Side-chain edits in a minibinder for an archaeal PUA-like domain

The target, an rRNA small subunit methyltransferase F RNA-binding PUA-like domain-containing protein from an Archaeoglobi archaeon, has the sequence: MQNFRRLEGSEREEILKFFSEVYGIPGDIFTGYELVSRGKNIWMVSSEHLEKVVEMKPEFTGTMILRKGRFWKPTTSFVTLFGHLASKNFVELSKEEAMEFLRGGSVRKRENLSYPHVIVKYRGRAIGCGYLGKDRIISEVPVKLREIPRIL

The starting binder, 89 residues long, is: MDKIEKLVEKLLELVLEDKPEEAQEIAKEIVKEFRKNKINDDYRELTVGDYTIIVYVEPEDPDNVIFTVTVTNTKTGKKKALDILIPLN

The two are predicted to dock like this:
């Protein structure tokens, strides 16, 4: 297992607390999963799969959930799987706004939210992370996905 | 159907069947094929029946990439996603 470290106890609790306090996403989504870190990236892996991963060198399969930094940022995979559960720090977009956001553009919108990485929704579905500016939301959709036409 | 599309279709099958170890091996083959085409060939989108699969590769560090696969059921909107760390040697 290539430079992964298991997160237990208070380290694990800190991660669960981040998602619940910032986004209102319940920590029970992580039940049955181990959390591991590699560099700035936090992954979740089922407990059963983690035992097998010791045999799967040097690759690793799981779900990235968080990138640590000055402001912790949920990953695209996390938002895809669980972003719809957010009850805090999210923004609903119209169809035209969602299309612009998915192209990597910024959306003119004023929001009074306390955490700069916001979960962006369209009709209740999470479509990615955005960065909250003064009067706009800047898309954090992966660069390569911005070139794929997507129909909402 | 080109080689990458055949691999992506197989990957879809494995993701739907919850076979992450086999999916990892197919992802490695896809990355190998992407690297043969050195110009802007690091993602694919394919629709098979009721499912859309998107795969893409991003660098993690100089020696590794992250291969991400997302599967969406187009009838229900339900999604699956996996991330696979793959060394480049």
């Amino acid at each position: 297992m290539q430079n992964f470290r298991r997160l237990e106890g208070s380290e694990r609790e800190e991660i669960l607390k981040f998602f619940s306090e910032v986004y209102g996403i319940p920590g029970d989504i992580f039940t049955g999963y181990e959390l591991v870190s590699r560099g700035k990236n936090i992954w979740m892996v089922s407990s059963e799969h983690l035992e097998k991963v010791v045999e799967m060198k040097p690759e690793f399969t799981g779900t990235m959930i968080l990138r640590k930094g000055r402001f912790w940022k949920p990953t695209t995979s996390f938002v895809t799987l669980f972003g719809h559960l957010a009850s805090k720090n999210f923004v609903e977009l119209s169809k035209e706004e969602a299309m612009e956001f998915l192209r990597g553009g910024s959306v003119r919108k004023r929001e009074n939210l306390s955490y700069p990485h916001v979960i962006v929704k369209y009709r209740g579905r999470a479509i990615g992370c955005g960065y909250l500016g003064k009067d706009r939301i800047i898309s954090e959709v992966p660069v390569k996905l911005r070139e794929i036409p997507r129909i909402l | 159907m080109d080689k990458i599309e055949k691999l992506v279709e197989k990957l879809l099958e494995l993701v739907l069947e919850d076979k992450p170890e086999e999916a990892q091996e197919i992802a490695k083959e896809i990355v190998k094929e992407f690297r043969k085409n050195k110009i802007n060939d690091d993602y694919r989108e394919l629709t098979v029946g009721d499912y859309t699969i998107i795969v893409y590769v991003e660098p993690e560090d100089p020696d590794n990439v992250i291969f991400t696969v997302t599967v969406t059921n187009t009838k229900t909107g339900k999604k699956k996603a996996l991330d696979i760390l793959i060394p480049l040697n």

The site centres on target residues Pro58 to Met64, with Arg38, Trp43, Ser77, Thr80 and Leu81 alongside. The binder's fourth strand runs against this stretch, pairing backbones with Phe60 and Gly62. Its second helix meets the target's His49, Met56 and Glu59, and its first two strands reach the target's Pro142 to Ile148 segment.

All structures are computed, and each effect reported rests on a predicted interface rather than a measurement. Every candidate is made from and compared with the incumbent, the leading design at that point.

(1) The binder is altered by Y43F and I84D. Its predicted grip on the target is thereby loosened. In the binder's first strand, Phe43 keeps the tyrosine's contact with target Ile148 and adds Leu145. In the fourth, Asp84 stays against target Thr61 and gains a hydrogen bond to it. These gains do not explain the decline, though placing a charge where isoleucine sat may be costly.

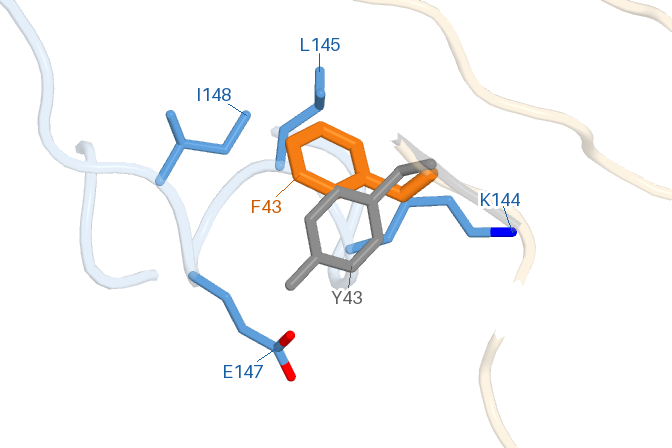
Y43F is shown near target Leu145 and Ile148, with the old side chain gray, the new one orange and target residues blue. The close-ups each come from a single predicted structure, whose polar contacts are dashed; the text goes by what most predictions agree on, which may be fewer bonds.

(2) Within the binder, the I54T, Y56F and E60K changes greatly decrease predicted affinity. No reliable bound arrangement emerges. All lie in the second strand, where Ile54 grazed target Leu145 and Ile148, Tyr56 rested against Pro142 and Leu145, and Glu60 formed a salt bridge with Arg38. Lysine facing that arginine may be repelled, but its share of the loss is unknown.

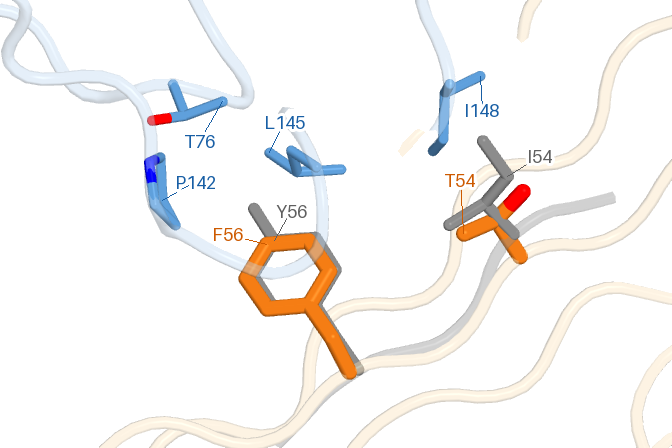
Y56F and I54T are shown with target Pro142, Leu145 and Ile148.

(3) Under the Q24F, E45M and D83Y variant, modelled interaction with the target is strongly disfavoured. The model cannot place the binder with confidence. Binder Gln24 had hydrogen-bonded to target Thr61, while Glu45 only brushed Ile148 and Pro149. Binder Asp83, in the middle of the paired strand, had hydrogen-bonded to target Ser77 and the Met64 backbone. Tyrosine may be too bulky for that polar niche.

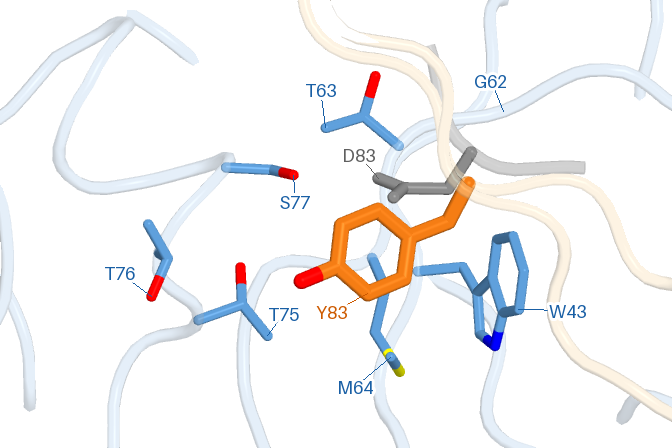
D83Y is shown with target Trp43, Thr63, Met64 and Ser77.

(4) E21S and E60A loosen the binder's predicted grip. In the second helix, Glu21 lay against target His49 and Met56, whereas Ser21 scarcely reaches His49. Binder Ala60 gives up the salt bridge to target Arg38 and finds no lasting partner. Both side chains are probably too short to replace the contacts removed.

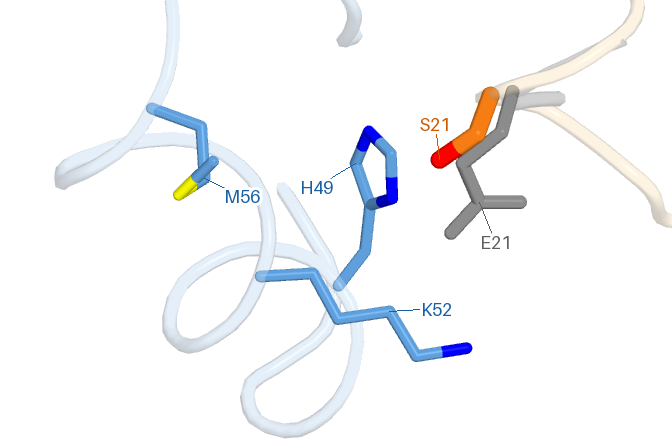
E21S is shown with target His49, Lys52 and Met56.

(5) The E60L and I86F changes leave predicted affinity about the same. Binder Leu60 trades the salt bridge with target Arg38 for nonpolar contact with Met64. In the fourth strand, Phe86 rests against target Glu59, which isoleucine only skimmed. The salt bridge thus appears dispensable when other contacts compensate.

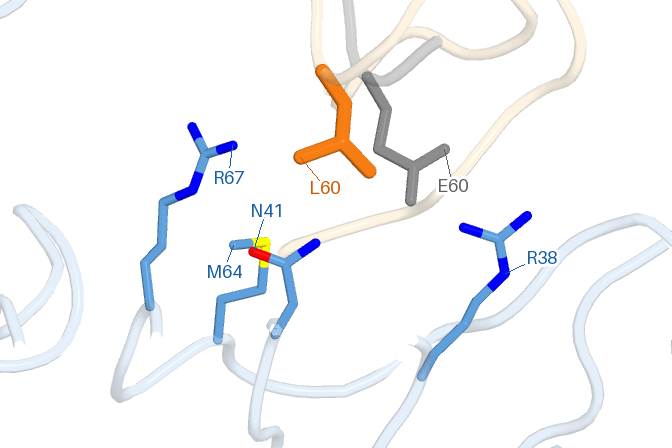
E60L is shown with target Arg38, Asn41 and Met64.

(6) Under the E58L, K80L and L85M variant, modelled interaction is strongly disfavoured. No dependable complex is obtained. Binder Glu58 had only marginal contact with target Pro142 and Val143, as did Lys80 with Leu81. Binder Leu85, however, sat among target Phe4, Arg38 and Trp43 and paired its backbone with Phe60. Flexible methionine may fill that pocket less well than branched leucine, although the edit is not tested alone.

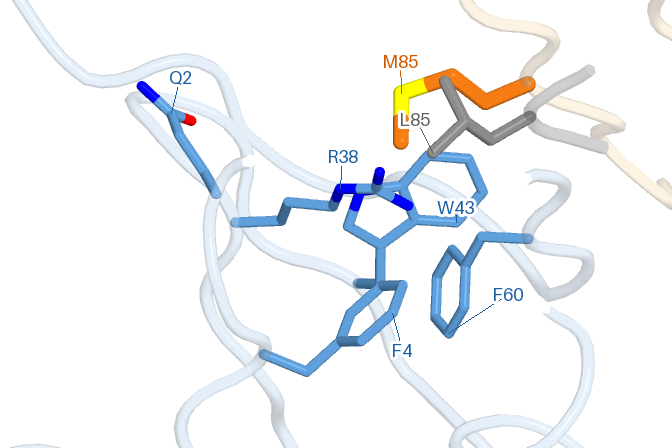
L85M is shown with target Phe4, Arg38, Trp43 and Phe60.

(7) The binder is altered by A81V and I84V. Its predicted grip is thereby tightened, and this candidate becomes the incumbent. Binder Ala81 touched only target Leu81; Val81 also reaches Ser77 and Thr80 and forms a backbone hydrogen bond with Thr63. Binder Val84 preserves the contact with target Thr61. Valine suits a strand, and fuller filling of the space at position 81 is a plausible source of the pair's gain.

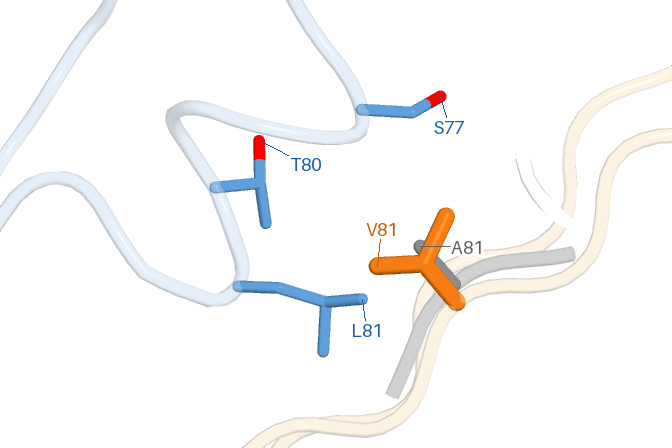
A81V is shown with target Ser77, Thr80 and Leu81.

(8) The E60W and L82D changes sharply decrease predicted affinity. The binder's placement becomes uncertain. In the incumbent, Glu60 forms salt bridges with target Arg38 and Arg67 and a hydrogen bond with Asn41, while Leu82 lies against Thr61. Tryptophan may crowd the first site, or aspartate may bury a charge at the second.

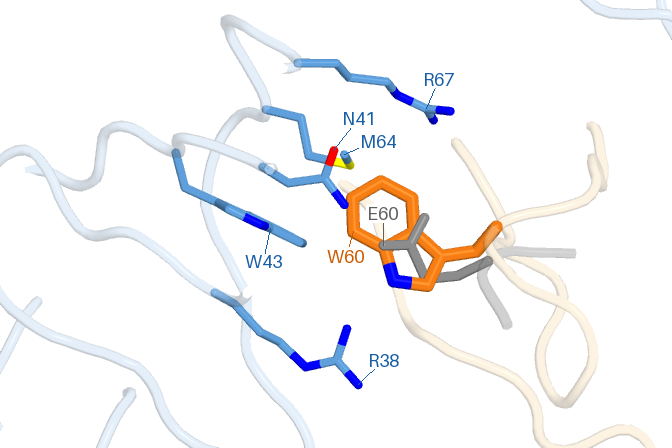
E60W is shown near target Arg38, Asn41 and Arg67, with the variant laid onto the earlier design's pose.

(9) Under the D42G, Y43V and P87Y variant, modelled interaction is favoured, and the candidate becomes the incumbent. In a binder loop, Gly42 surrenders the salt bridge to target Lys144, but neighbouring Asp41 gains a backbone hydrogen bond to that lysine. Binder Val43 keeps contact with target Ile148 and exchanges Leu145 for Lys144. At the end of the fourth strand, Tyr87 retains proline's contact with target Pro58 and adds a hydrogen bond to Arg38 and a backbone hydrogen bond with Glu59. A more flexible loop and the backbone NH that proline lacks could both contribute.

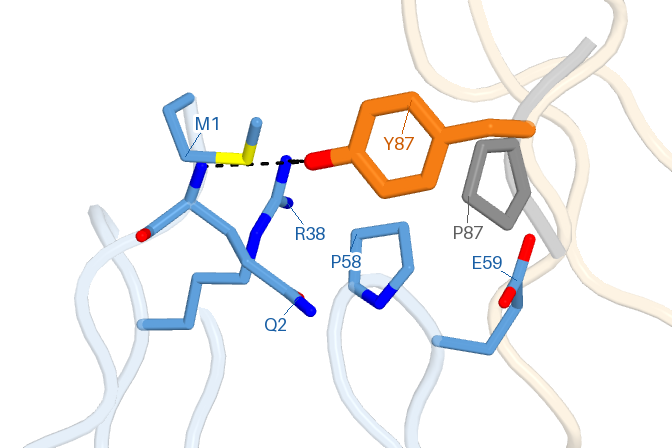
P87Y is shown with target Arg38, Pro58 and Glu59.

(10) I66L and V81T loosen the binder's predicted grip. In the third strand, Leu66 meets target Trp43 and Met64 as isoleucine did. Binder Thr81 retains only target Leu81, losing Ser77, Thr80 and the backbone bond with Thr63. Threonine resembles valine in shape, so this spot may prefer a fully nonpolar side chain, though I66L could share responsibility.

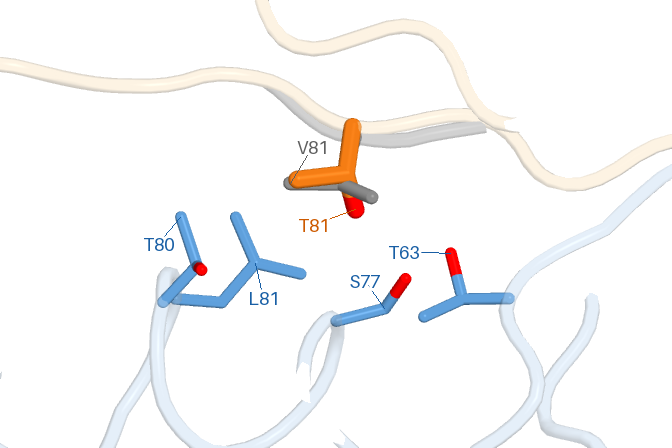
V81T is shown with target Thr63, Ser77, Thr80 and Leu81.

(11) The K28N and D83Q changes greatly decrease predicted affinity. In the second helix, Asn28 loses lysine's salt bridge to target Glu59, although binder Arg35 forms one instead. Binder Gln83 keeps the hydrogen bonds to target Gly62, Met64 and Ser77 but no longer fits closely against Thr63 and Met64. Aspartate's compact size or charge may matter beyond those bonds.

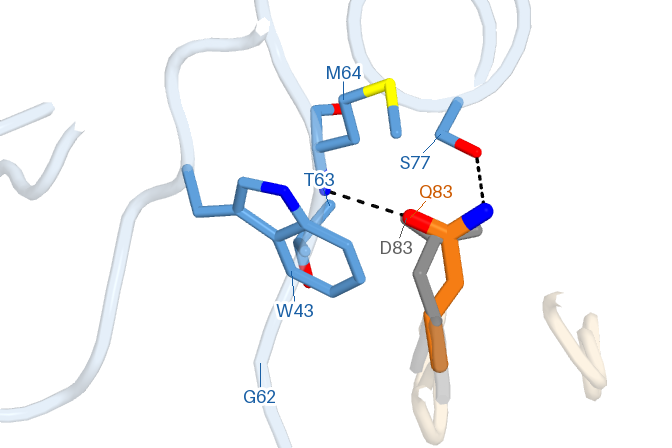
D83Q is shown with target Gly62, Thr63, Met64 and Ser77.

(12) Under the L11I, E21F and Q24M variant, modelled interaction is essentially unaffected. Binder position 11, in the first helix, stays clear of the target. Phe21 extends glutamate's contacts with target Lys52 and Met56 to His49, Val53 and Thr61. Met24 lies against target Met56, Glu59 and Thr61 but forfeits glutamine's hydrogen bonds to Thr61 and the Met56 backbone. Added nonpolar contact may simply offset lost polar bonds.

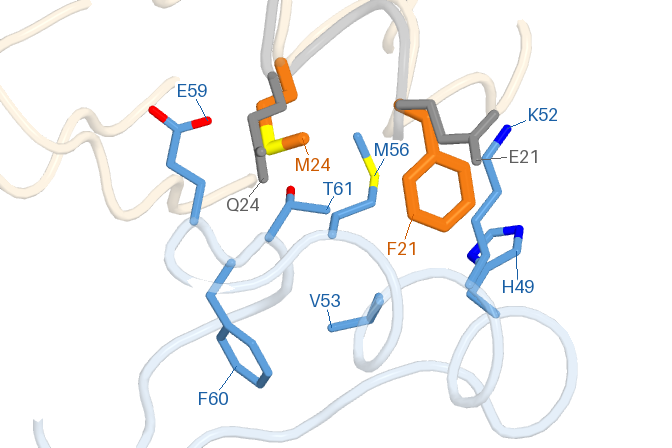
Q24M and E21F are shown with target His49, Val53, Met56 and Thr61.

(13) The binder is altered by Q24M, E45Q and V57T. Its predicted grip is kept much as it was. Binder Met24 again trades hydrogen bonds for packing, now including target Phe60. Gln45 stays against target Ile148 and adds a hydrogen bond to the Pro149 backbone, while Thr57, like valine, only grazes Lys144. Elsewhere, binder Glu58 and Glu60 lose hydrogen bonds to target Val143 and Asn41, perhaps cancelling any gain.

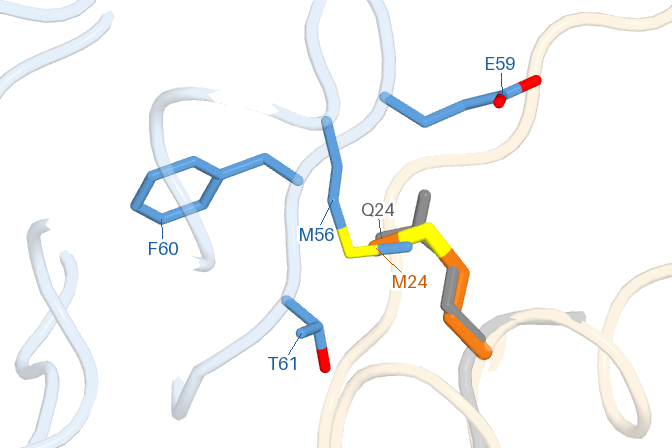
Q24M is shown with target Met56, Glu59, Phe60 and Thr61.

(14) The E21F and Q24M changes do not appreciably alter predicted affinity. Binder Phe21 again spreads across the target's His49 to Met56 face, and Met24 touches Met56 and Thr61 without glutamine's hydrogen bonds. The match with candidate 12 suggests that L11I contributes little.

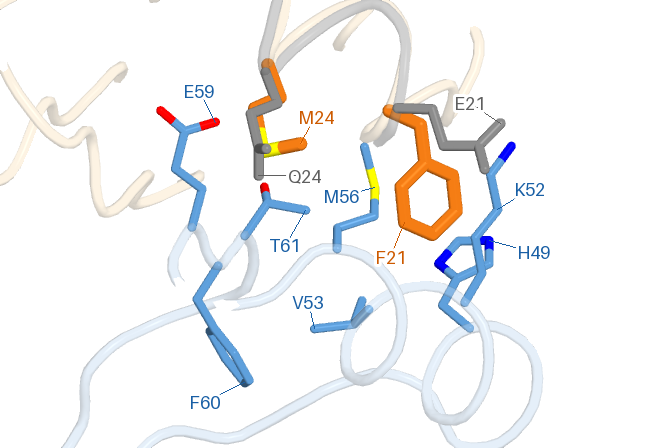
Q24M and E21F are shown with target Lys52, Val53, Met56 and Thr61.

(15) Under the Y56H, I86E and Y87R variant, modelled interaction is strongly disfavoured. Binder His56 keeps tyrosine's contacts with target Pro142 and Leu145. Glu86 brings a like charge close to target Glu59, which isoleucine merely brushed. Arg87 forms a salt bridge with that glutamate but loses tyrosine's Pro58 contact and its hydrogen bonds with Arg38 and Glu59. Repulsion and a less well anchored strand end probably outweigh the new bridge.

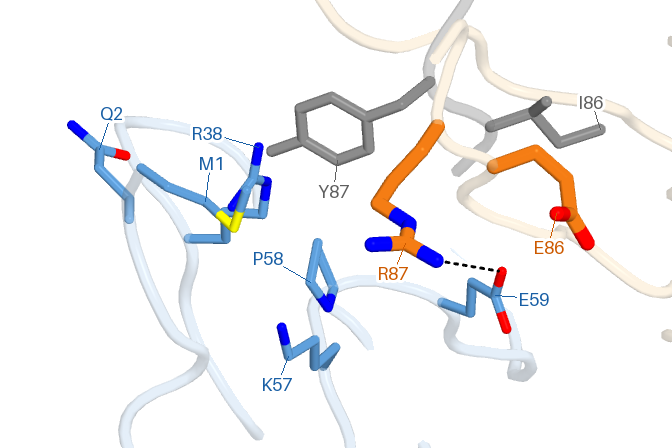
Y87R and I86E are shown with target Arg38, Pro58 and Glu59.

(16) E21F and T47F leave the binder's predicted grip about as it was. Binder Phe21 adds target His49 and Val53 to its contacts, while position 47, in the first strand, has no lasting target partner before or after. Binder Gln24 loses its hold on target Met56, so the ring may displace about as much as it adds.

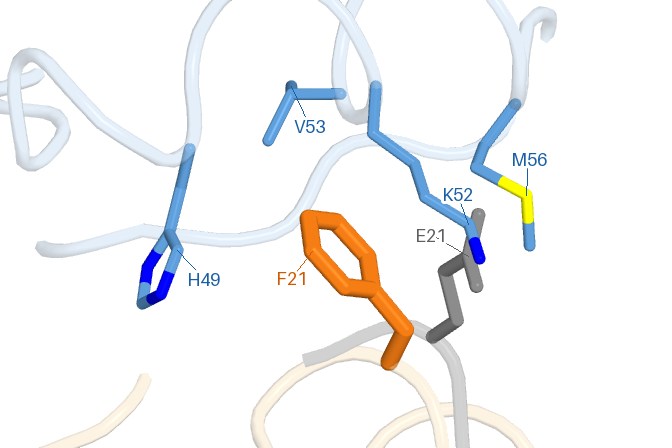
E21F is shown with target His49, Lys52, Val53 and Met56.

(17) The P20I, K28R and E58D changes leave predicted affinity about the same. In the second helix, Ile20 adds target Lys52 to proline's His49 contact, and Arg28 preserves the salt bridge to Glu59. The shorter binder Asp58 withdraws from target Pro142 and loses the hydrogen bond to the Val143 backbone. These peripheral changes appear minor or mutually offsetting.

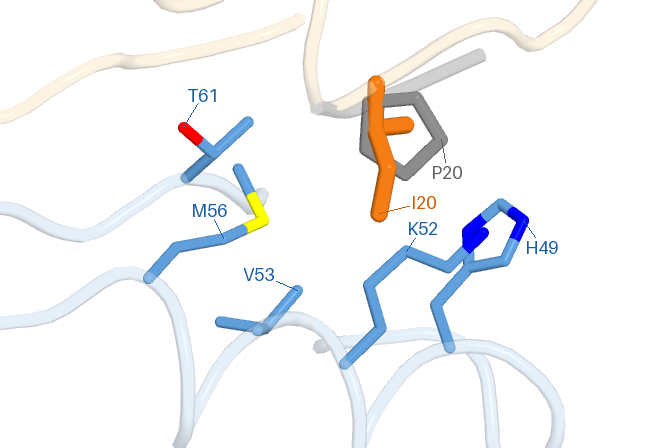
P20I is shown with target His49, Lys52 and Met56.

The best design overall is candidate 9, which carries D42G, Y43V, A81V, I84V and P87Y. It has a confidently modelled interface and is predicted to bind better than the start. Its sequence is: MDKIEKLVEKLLELVLEDKPEEAQEIAKEIVKEFRKNKINDGVRELTVGDYTIIVYVEPEDPDNVIFTVTVTNTKTGKKKVLDVLIYLN

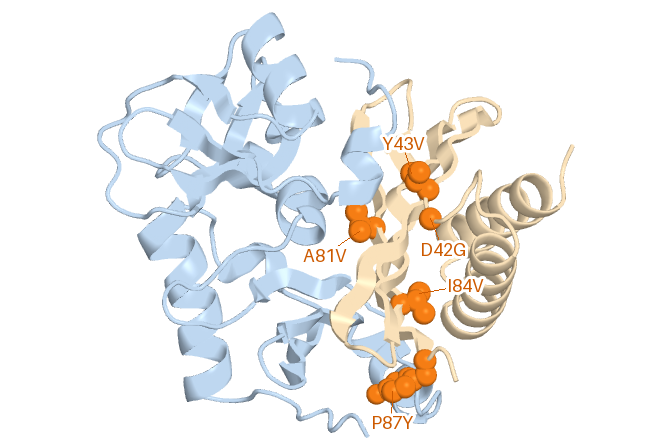
The final complex is shown with the target pale blue, the binder pale orange and side chains differing from the start as orange spheres.

Because edits always come in groups, preferences at single positions remain inferences. The predictions favour a binder whose fourth strand pairs with the target's Glu59 to Met64 stretch. That strand works best with nonpolar valine at position 81 against target Ser77, Thr80 and Leu81, and compact aspartate at 83 bonding to Ser77 and Met64. It also carries aliphatic residues at 82 and 84 beside target Thr61, leucine at 85 against Phe4 and Trp43, and tyrosine at 87 reaching Arg38 and Pro58.

Around this strand, the favoured designs keep a positive charge at binder position 28 for target Glu59, and glutamate at 60 for Arg38, with leucine a tolerated alternative. Binder Gly42, Val43 and Tyr56 suit the target's Pro142 to Ile148 segment. Larger nonpolar residues at binder positions 20, 21 and 24 bring no clear predicted gain. The predictions argue against acidic residues at binder positions 82, 84 and 86, threonine at 81, larger side chains at 83, and alanine, lysine or tryptophan at 60.